The target was L-2,4-diaminobutyric acid acetyltransferase, a bacterial enzyme that transfers an acetyl group to L-2,4-diaminobutyrate on the route to the protective solute ectoine. The sequence used here may be one domain of it.

Target sequence: MLTAGQNPAQDPDRSPPIRFERPTPADGAAIWELVATTTLDLNSPYAYVLWGDHFAATSCLARDDRGLVGFVMGHRVPARPDTLFVWQVGVTERARGTGLASRLLDEVWSGQPDVRHLEATVTPSNTASDRLFRSFGARHDAPVHVEPAYDEAHFPGQGHEAEILYRIGPVRRGAP

The site combined helical residues (Pro45, Tyr46, Ala47, Leu50, Trp51, Asp53, His54 and Phe55) with residues on strands (His75, Trp87 and Glu163) and in loops (Asp41 to Ser44, Pro78 and His160). It was therefore a mixed surface: aromatic and greasy over much of its area, with polar and charged groups among them.

The binder was a minibinder of 64 residues, with four strands and one long helix near its C-terminus.

Starting binder sequence: MRVKDVTVPYKGKQIRVVIRYDDDDPNMADVEISEDGRVVERGRMRSKQADQLLMLVILAAMDS

Co-folded model of the target and the binder:
């Protein structure tokens, strides 16, 4: 569901600038609170603290003068270090429809100049993430491959929604 | 009852993650996280999220 990105209490010509920054452990609570207001799967607060502690270099926050408005959390794939895997990306409701999630992906991507691939797993019902990752491939002139995938930690004896792997790349660094 | 009980060193602390998968609802698990024997978090979550948390903790310990 798309929301009109209007804030009627604010002067539209004076929208505050978005600042992009690396998370720290102190940001974990704010990220957790943001995720709790969304439809994203909420992980433990410990996970978000650890992301800001150990995985900050492959992650990015977006802030305005009112606080946190978006994030992307990722890590390099240990067996394939030229690949950046995106765990979660989310924005506040007031930032939806503004292109912020795409900007967050581009920020974390630009911070990793030796990475050639971007990966994520997406459930089939998540059309917003489908559009986000396909848009990333198009904007970077890179192929998008979509194939079935399973989580590394399988749940025995259960039916679960299929996970779809998006692999984007290779991306030529310095591309137009 | 399936249980994963893993302890790893991270930044001078021993981080223990215990995941108890629900026998009646295998999509759910109870998780306990301890630092040097002190419980810092306890909660019920989807089994996929519990496994992702454990993987994150292991990756942090290996890559630090």
């Amino acid at each position: 569901m798309l929301t009109a990105g209007q804030n009627p209490a604010q002067d539209p010509d004076r929208s505050p600038p978005i600042r992009f920054e690396r998370p720290t452990p102190a940001d974990g609570a704010a990220i957790w609170e943001l995720v709790a207001t969304t439809t994203l799967d909420l992980n433990s607060p410990y996970a978000y603290v650890l992301w800001g502690d150990h995985f900050a270099a492959t992650s990015c926050l977006a802030r305005d003068d009112r606080g946190l408005v978006g994030f992307v959390m990722g890590h390099r794939v240990p067996a394939r270090p030229d690949t950046l895997f995106v765990w979660q990306v989310g924005v506040t409701e007031r930032a939806r429809g503004t292109g912020l999630a795409s900007r967050l992906l581009d920020e974390v991507w630009s911070g990793q100049p030796d990475v050639r691939h971007l990966e994520a797993t997406v459930t089939p019902s998540n059309t917003a993430s489908d559009r986000l990752f396909r848009s990333f491939g198009a904007r970077h002139d890179a192929p998008v491959h979509v194939e079935p995938a399973y989580d590394e930690a399988h749940f025995p004896g259960q039916g679960h929604e299929a996970e779809i792997l998006y692999r984007i790349g290779p991306v030529r660094r310095g591309a137009p | 009852m399936r249980v994963k009980d893993v302890t790893v060193p991270y930044k001078g602390k021993q981080i223990r993650v215990v995941i108890r998968y629900d026998d009646d609802d295998p999509n759910m698990a109870d998780v306990e996280i301890s630092e040097d024997g002190r419980v810092v978090e306890r909660g019920r979550m989807r089994s996929k999220q519990a496994d992702q948390l454990l993987m994150l903790v292991i990756l942090a310990a290996m890559d630090s």

In the starting model, the binder's helix supplied most of the nonpolar contact. Its Leu56 lay against the target's Ala47, Leu50, Trp51 and Phe55, while Leu59 covered Phe55, His75 and Pro78. Leu53 touched Ala47, and Gln52 and Met55 both met Trp87. The strands worked around the target's Tyr46, which was contacted by the binder's Ile33, Glu35, Val40 and Glu41. Charge pairing came from Lys11 with the target's Asp53 and from Lys48 with its Glu163. Structures and outcomes alike were computed; no effect described here has been checked at the bench, and each is a model's prediction.

The first mutant carried V40A, on strand 4, and the swap was predicted to diminish binding. Val40 of the binder had rested against the target's Tyr46. With alanine there, the model no longer placed the side chain with confidence. Alanine is smaller than valine, so it probably offered too little nonpolar surface to cover the tyrosine ring. The starting design remained the baseline.

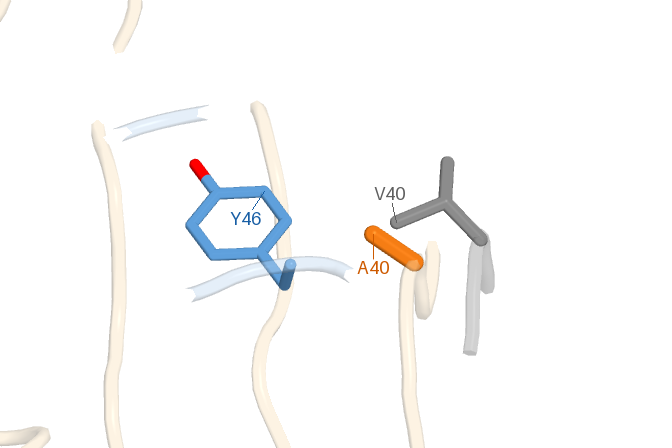
V40A on the binder, with the old side chain in gray, the new one in orange and the target's Tyr46 in blue. In every panel, a dashed line is a polar contact in that particular model; the description keeps to bonds found in a majority of the models.

The next mutant changed the same residue in the other direction, to a large aromatic: V40Y. This swap was expected to enhance affinity. The contact list looked the same as before, since Tyr40 of the binder packed against the target's Tyr46 just as Val40 had. What differed was the side chain making the contact. A bigger, aromatic group likely covered more of Tyr46, which also agrees with the poorer forecast for alanine. V40Y became the new baseline.

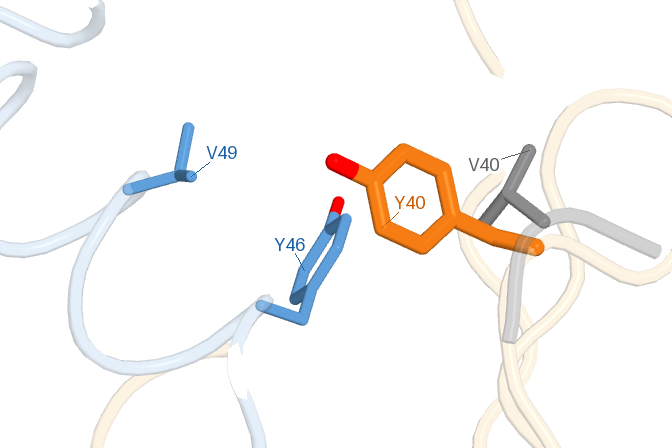
V40Y on the binder, shown beside the target's Tyr46 and Val49.

M55Y came next, in the middle of the binder's helix, and it was predicted to boost binding by a large margin. Met55 had packed on the target's Trp87 alone; Tyr55 kept that contact and added His75. Nearby, the binder's Leu53 picked up contacts with the target's Ser44 and Tyr46, while the backbone of Gln49 lost its hydrogen bond to Asn43. An aromatic side chain plausibly suited a patch made of a tryptophan and a histidine better than methionine did. The mutant was carried forward as the baseline, now with tyrosine at both 40 and 55.

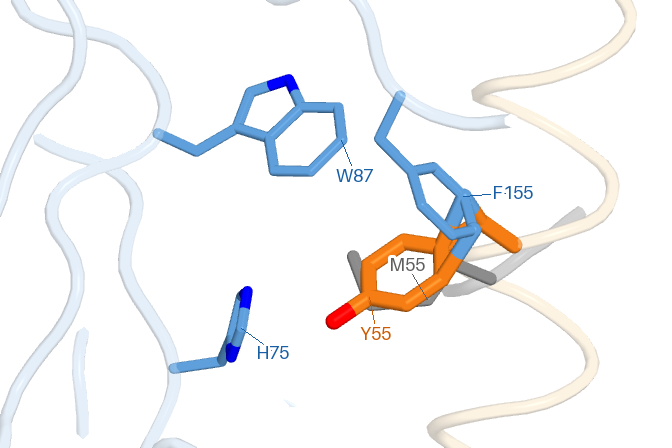
M55Y on the binder's helix, with the target's His75, Trp87 and Phe155.

The E41S mutant, altered on strand 4, was strongly disfavored by the calculation. In the baseline, the binder's Glu41 did several jobs: its side chain hydrogen-bonded to the target's Ser44 and to the backbone of Tyr46, and it packed on Ser44 and Pro45. Ser41 kept only the hydrogen bond to Ser44. Leu53 also lost its contact with Tyr46, although the backbone of Gln49 regained its bond to Asn43. Serine is shorter and uncharged, and probably could not replace everything glutamate had done. The baseline was unchanged.

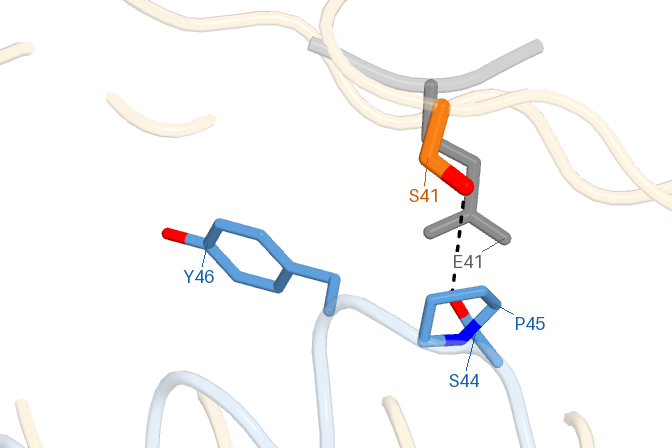
E41S on the binder, with the target's Ser44, Pro45 and Tyr46.

D51S, on the binder's helix, was predicted to leave binding about the same. Asp51 had made only a marginal contact with the target's Phe155, and Ser51 made equally faint ones with Pro156 and Gly157. Exchanging a charged side chain for a small neutral one mattered little here, presumably because neither was doing much at the interface. The swap was not kept.

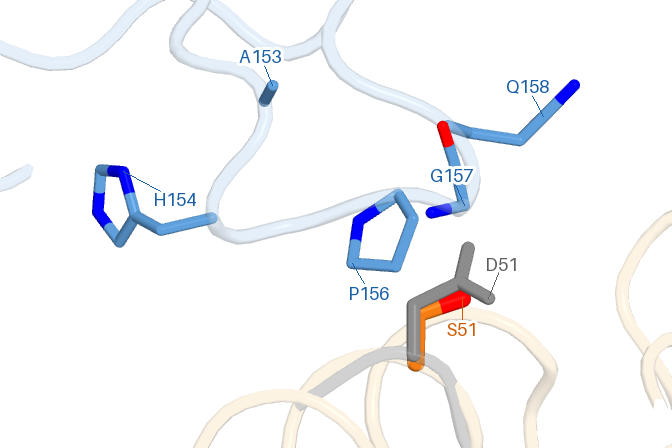
D51S on the binder, with the target's Ala153, His154, Pro156, Gly157 and Gln158.

D63V, close to the end of the helix, was expected to reduce affinity severely. Asp63 of the binder had packed against the target's His54. Val63 had only slight contact with His54 and Phe55. Elsewhere, the backbone of the binder's Ala60 gained a hydrogen bond to His54, but Tyr10 lost its packing on Leu50. Valine brings neither charge nor polarity to a histidine, which may be why it was a poor substitute for aspartate. The baseline kept Asp63.

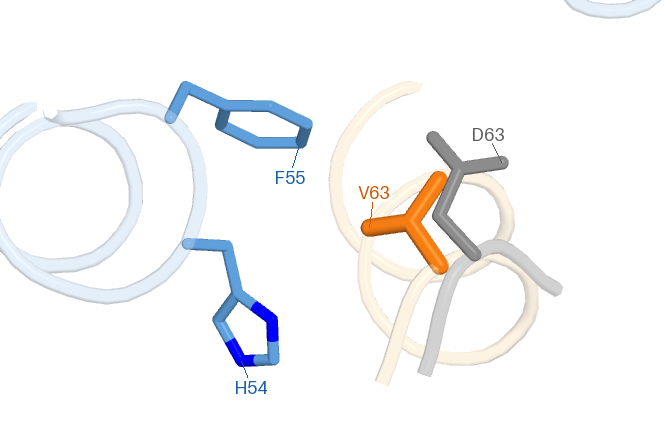
D63V on the binder, with the target's His54 and Phe55.

The E35S mutant, changed on strand 3, was predicted to diminish binding. Glu35 of the binder had hydrogen-bonded to the target's Tyr46 and packed against it. Ser35 held no lasting contact with the target at all. The shorter side chain likely failed to reach the tyrosine, so both the polar and the packing contributions went. Glu35 therefore stayed in the baseline.

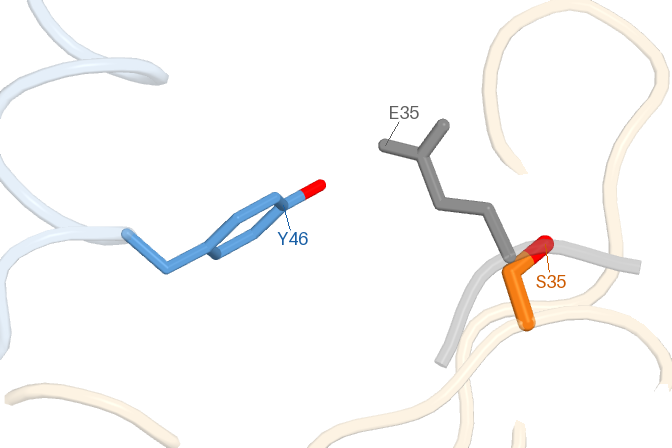
E35S on the binder, with the target's Tyr46.

With Y55T, the helix position that had become tyrosine was changed again, and the mutant was heavily disfavored by the calculation. Tyr55 had packed on the target's His75 and Trp87. Threonine at 55 was not placed with any confidence, so neither contact could be counted on. A small, partly polar side chain has no aromatic face and far less surface to offer this pair, a reasonable explanation for the drop. Tyr55 was retained.

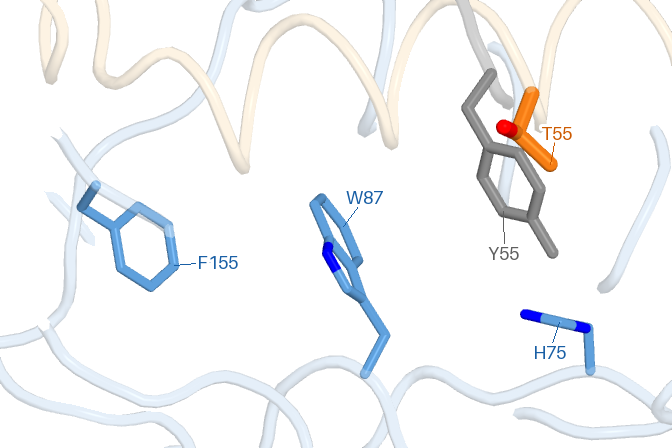
Y55T on the binder, with the target's His75, Trp87 and Phe155.

K4L exchanged a charged residue for a greasy one on strand 1 and was predicted to have next to no effect. Lys4 of the binder had no lasting contact with the target, and Leu4 had none either. With nothing gained or lost at the interface, a flat result was unsurprising. The baseline went on with Lys4.

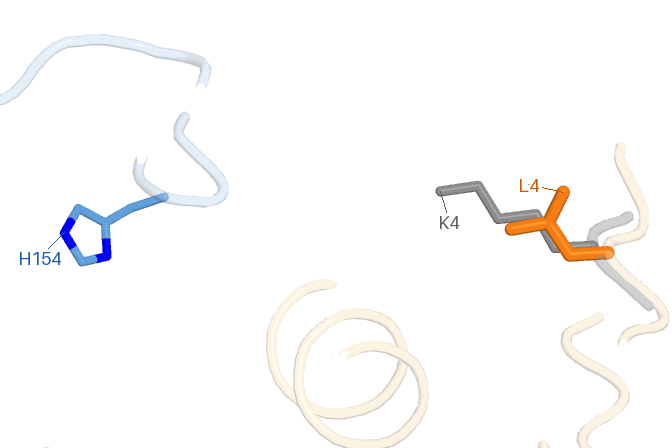
K4L on the binder, with the target's His154.

I15H, on strand 2, was expected to reduce affinity greatly. Ile15 of the binder had only grazed the target's Tyr46, whereas His15 formed a hydrogen bond with it. That gain came with losses around it: Tyr10 and Leu56 no longer packed on the target's Leu50, and Leu53 left Tyr46. The likeliest reading is that one new polar contact did not repay the nonpolar packing lost nearby. The baseline retained Ile15.

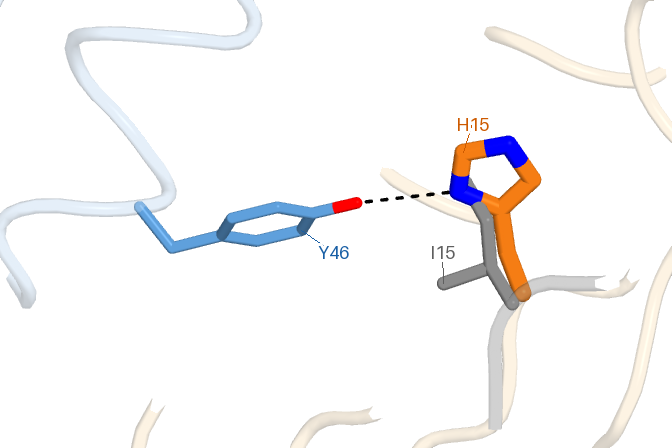
I15H on the binder, with the target's Tyr46.

Y55L, a third swap at this helix position, was predicted to diminish binding by a wide margin. Leu55 still packed on the target's Trp87 but lost His75. Away from the swap, the binder's Pro26 now touched Gly157, and the Asn27 side chain hydrogen-bonded to the backbone of Gln158; neither gain was enough to compensate. Leucine is nonpolar, like methionine, but it is not aromatic, and it probably could not serve both target residues as tyrosine did. The baseline held on to Tyr55.

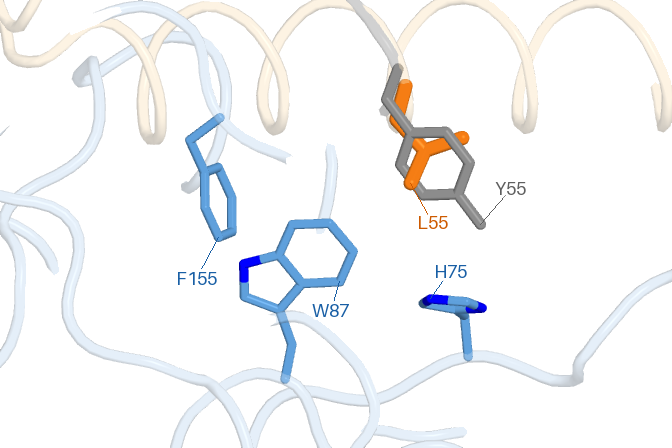
Y55L on the binder, with the target's His75, Trp87 and Phe155.

The L56R mutant put a positive charge into the center of the helix's contact face, and the calculation disfavored it strongly. Leu56 of the binder had packed against four target residues: Ala47, Leu50, Trp51 and Phe55. For Arg56 the model gave no placement it could stand behind. A long, charged side chain is costly to bury among nonpolar groups, which probably accounts for the result. Leu56 was left in place.

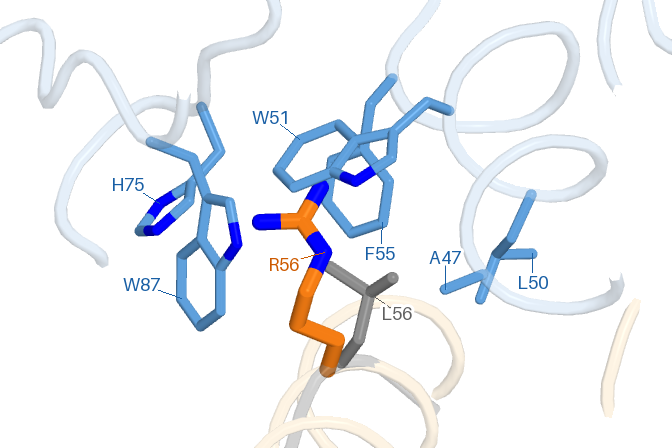
L56R on the binder, laid onto the earlier design's pose, with the target's Ala47, Leu50, Trp51, Phe55, His75 and Trp87.

I15M returned to strand 2 with a side chain that was still nonpolar but longer and unbranched. It was expected to reduce affinity by a large amount. Met15 packed on the target's Tyr46 more firmly than Ile15 had, yet the binder's Leu53 and Val57 both lost their contacts with that same tyrosine. As with histidine, a closer contact from position 15 came at its neighbors' expense, so the longer side chain may have crowded them out. Ile15 stayed.

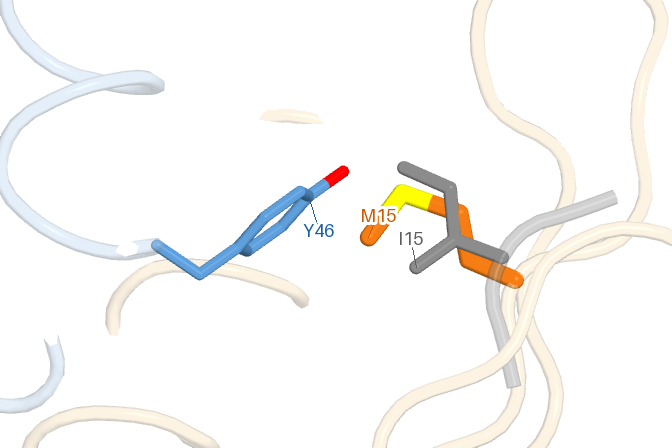
I15M on the binder, with the target's Tyr46.

E41R reversed the charge at the strand 4 position where serine had been tried, and it was predicted to diminish binding sharply. Glu41 had hydrogen-bonded to the target's Ser44 and to the backbone of Tyr46, besides packing on Ser44 and Pro45. Arg41 had no dependable placement, so none of those contacts could be relied on. Arginine is polar and long, but its charge is opposite, and it evidently did not stand in for glutamate in the model. The baseline kept Glu41.

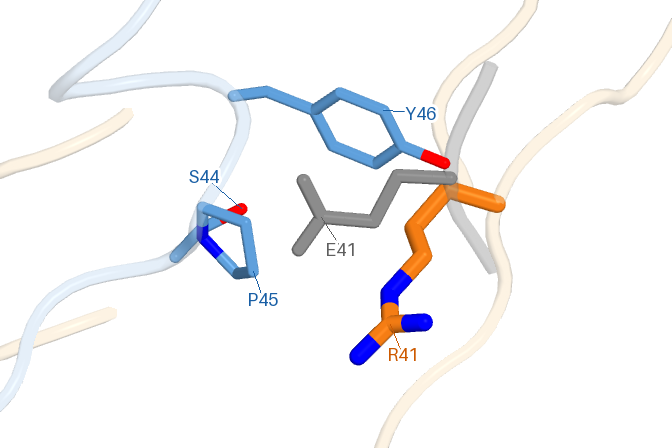
E41R on the binder, with the target's Ser44, Pro45 and Tyr46.

Q52E, on the helix, was predicted to bind about as well as the baseline. Glu52 packed on the target's Trp87 just as Gln52 had. Around it, the binder's Arg46 formed a salt bridge with Asp41, and Leu56 touched Trp87 but gave up Leu50. Glutamine and glutamate are nearly the same size, which fits the preserved contact, and the gains and losses elsewhere may have roughly cancelled. The swap was not carried forward.

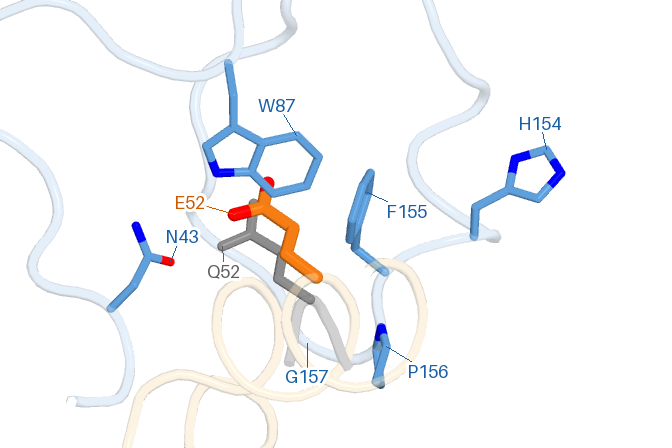
Q52E on the binder, with the target's Asn43, Trp87, His154, Phe155, Pro156 and Gly157.

L53K, another helix swap from leucine to a positive charge, was strongly disfavored by the calculation. Leu53 of the binder had packed on the target's Ser44, Tyr46 and Ala47. Lys53 could not be placed reliably. Swapping a compact nonpolar group for a charged one probably sacrificed that packing without securing anything in return, much as with arginine at 56. The baseline was left as it was.

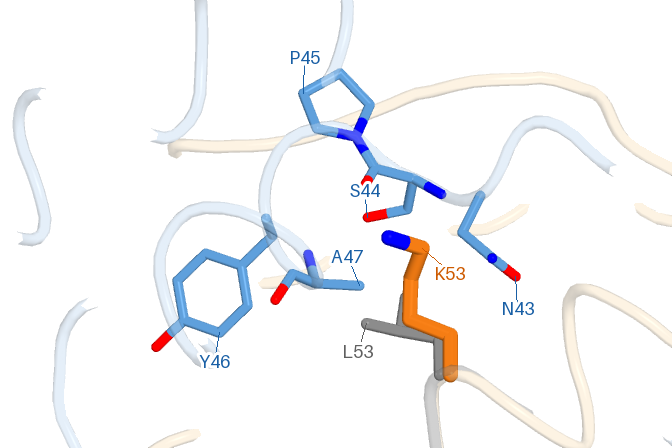
L53K on the binder, laid onto the earlier design's pose, with the target's Asn43, Ser44, Pro45, Tyr46 and Ala47.

I33V made a small change on strand 3, removing one carbon from a nonpolar side chain, and it was expected to enhance affinity. Val33 packed on the target's Tyr46, exactly as Ile33 had, and no other contact was seen to change. The contacts therefore do not explain the improvement. The mutant became the new baseline, with Val33 joining Tyr40 and Tyr55.

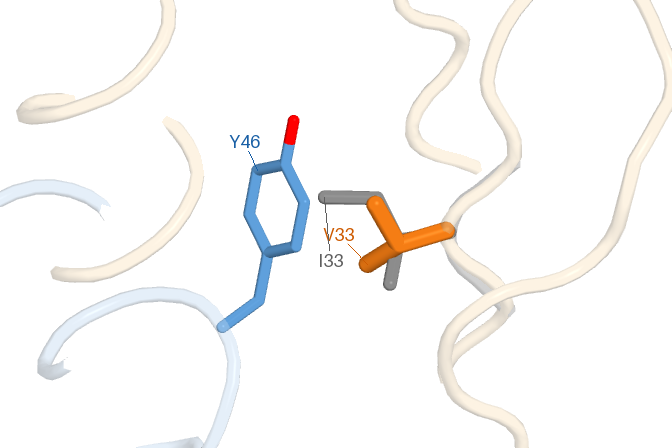
I33V on the binder, with the target's Tyr46.

M62R, near the end of the helix, was predicted to make little difference. Met62 had no lasting contact with the target. Arg62 packed on Pro78, but the binder's Leu56 lost its contact with Ala47. One modest gain beside one modest loss may be why the forecast stayed level. Met62 was kept.

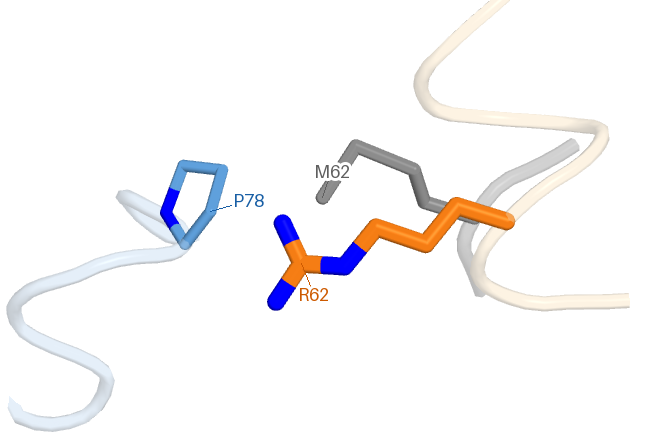
M62R on the binder, with the target's Pro78.

The best design overall was thus the I33V/V40Y/M55Y mutant, expected to bind far more strongly than the starting design.

Best binder sequence: MRVKDVTVPYKGKQIRVVIRYDDDDPNMADVEVSEDGRVYERGRMRSKQADQLLYLVILAAMDS

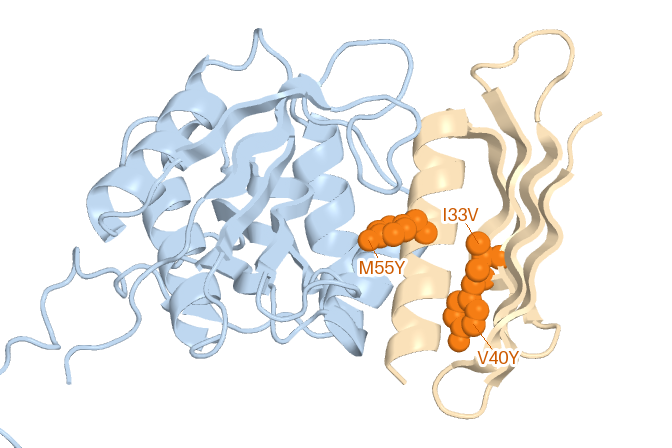
The whole modelled complex, with the target in pale blue, the binder in pale orange and the side chains that differ from the start as orange spheres.

Its interface was modelled with confidence. Three strands and the helix now surrounded the target's Tyr46, through the binder's Ile15, Val33, Glu35, Tyr40, Glu41, Leu53 and Val57. Lys11 still paired with Asp53, and Lys48 now paired with Asp41 instead of Glu163.

What this target wants, as far as the predictions go, is a binder that surrounds Tyr46 closely and lays a nonpolar helix across the neighboring surface. Every mutant carried a single swap, so each forecast belongs to that swap, though only in the baseline where it was tried.

On the strands, the predictions favor a large aromatic at position 40, where tyrosine did better than valine and valine better than alanine. They favor valine over isoleucine at 33, for reasons the contacts leave open. Position 15 is best left as isoleucine: histidine and methionine both met Tyr46 more closely, and both were forecast to be much worse. Glutamate is preferred at 41, where neither a short neutral side chain nor a positive one could replace it, and at 35, where serine lost Tyr46.

On the helix, position 55 calls for an aromatic that can meet His75 and Trp87 together; tyrosine was favored over methionine, leucine and threonine. Positions 53 and 56 need nonpolar side chains, and positive charges there are best avoided. Aspartate at 63, facing His54, should not give way to valine. Positions 4, 51, 52 and 62 tolerated the one swap tried at each, so they look like freer places to adjust other properties. Tyr10, Lys11, Lys48, Leu59 and Ala60 also touch the target in the model, but they were never varied, so their importance remains an assumption.

The broader lesson is to judge a swap by its neighbors as well as by its own contacts. At position 15, a new contact with the target came with the loss of others nearby, and the predicted binding fell.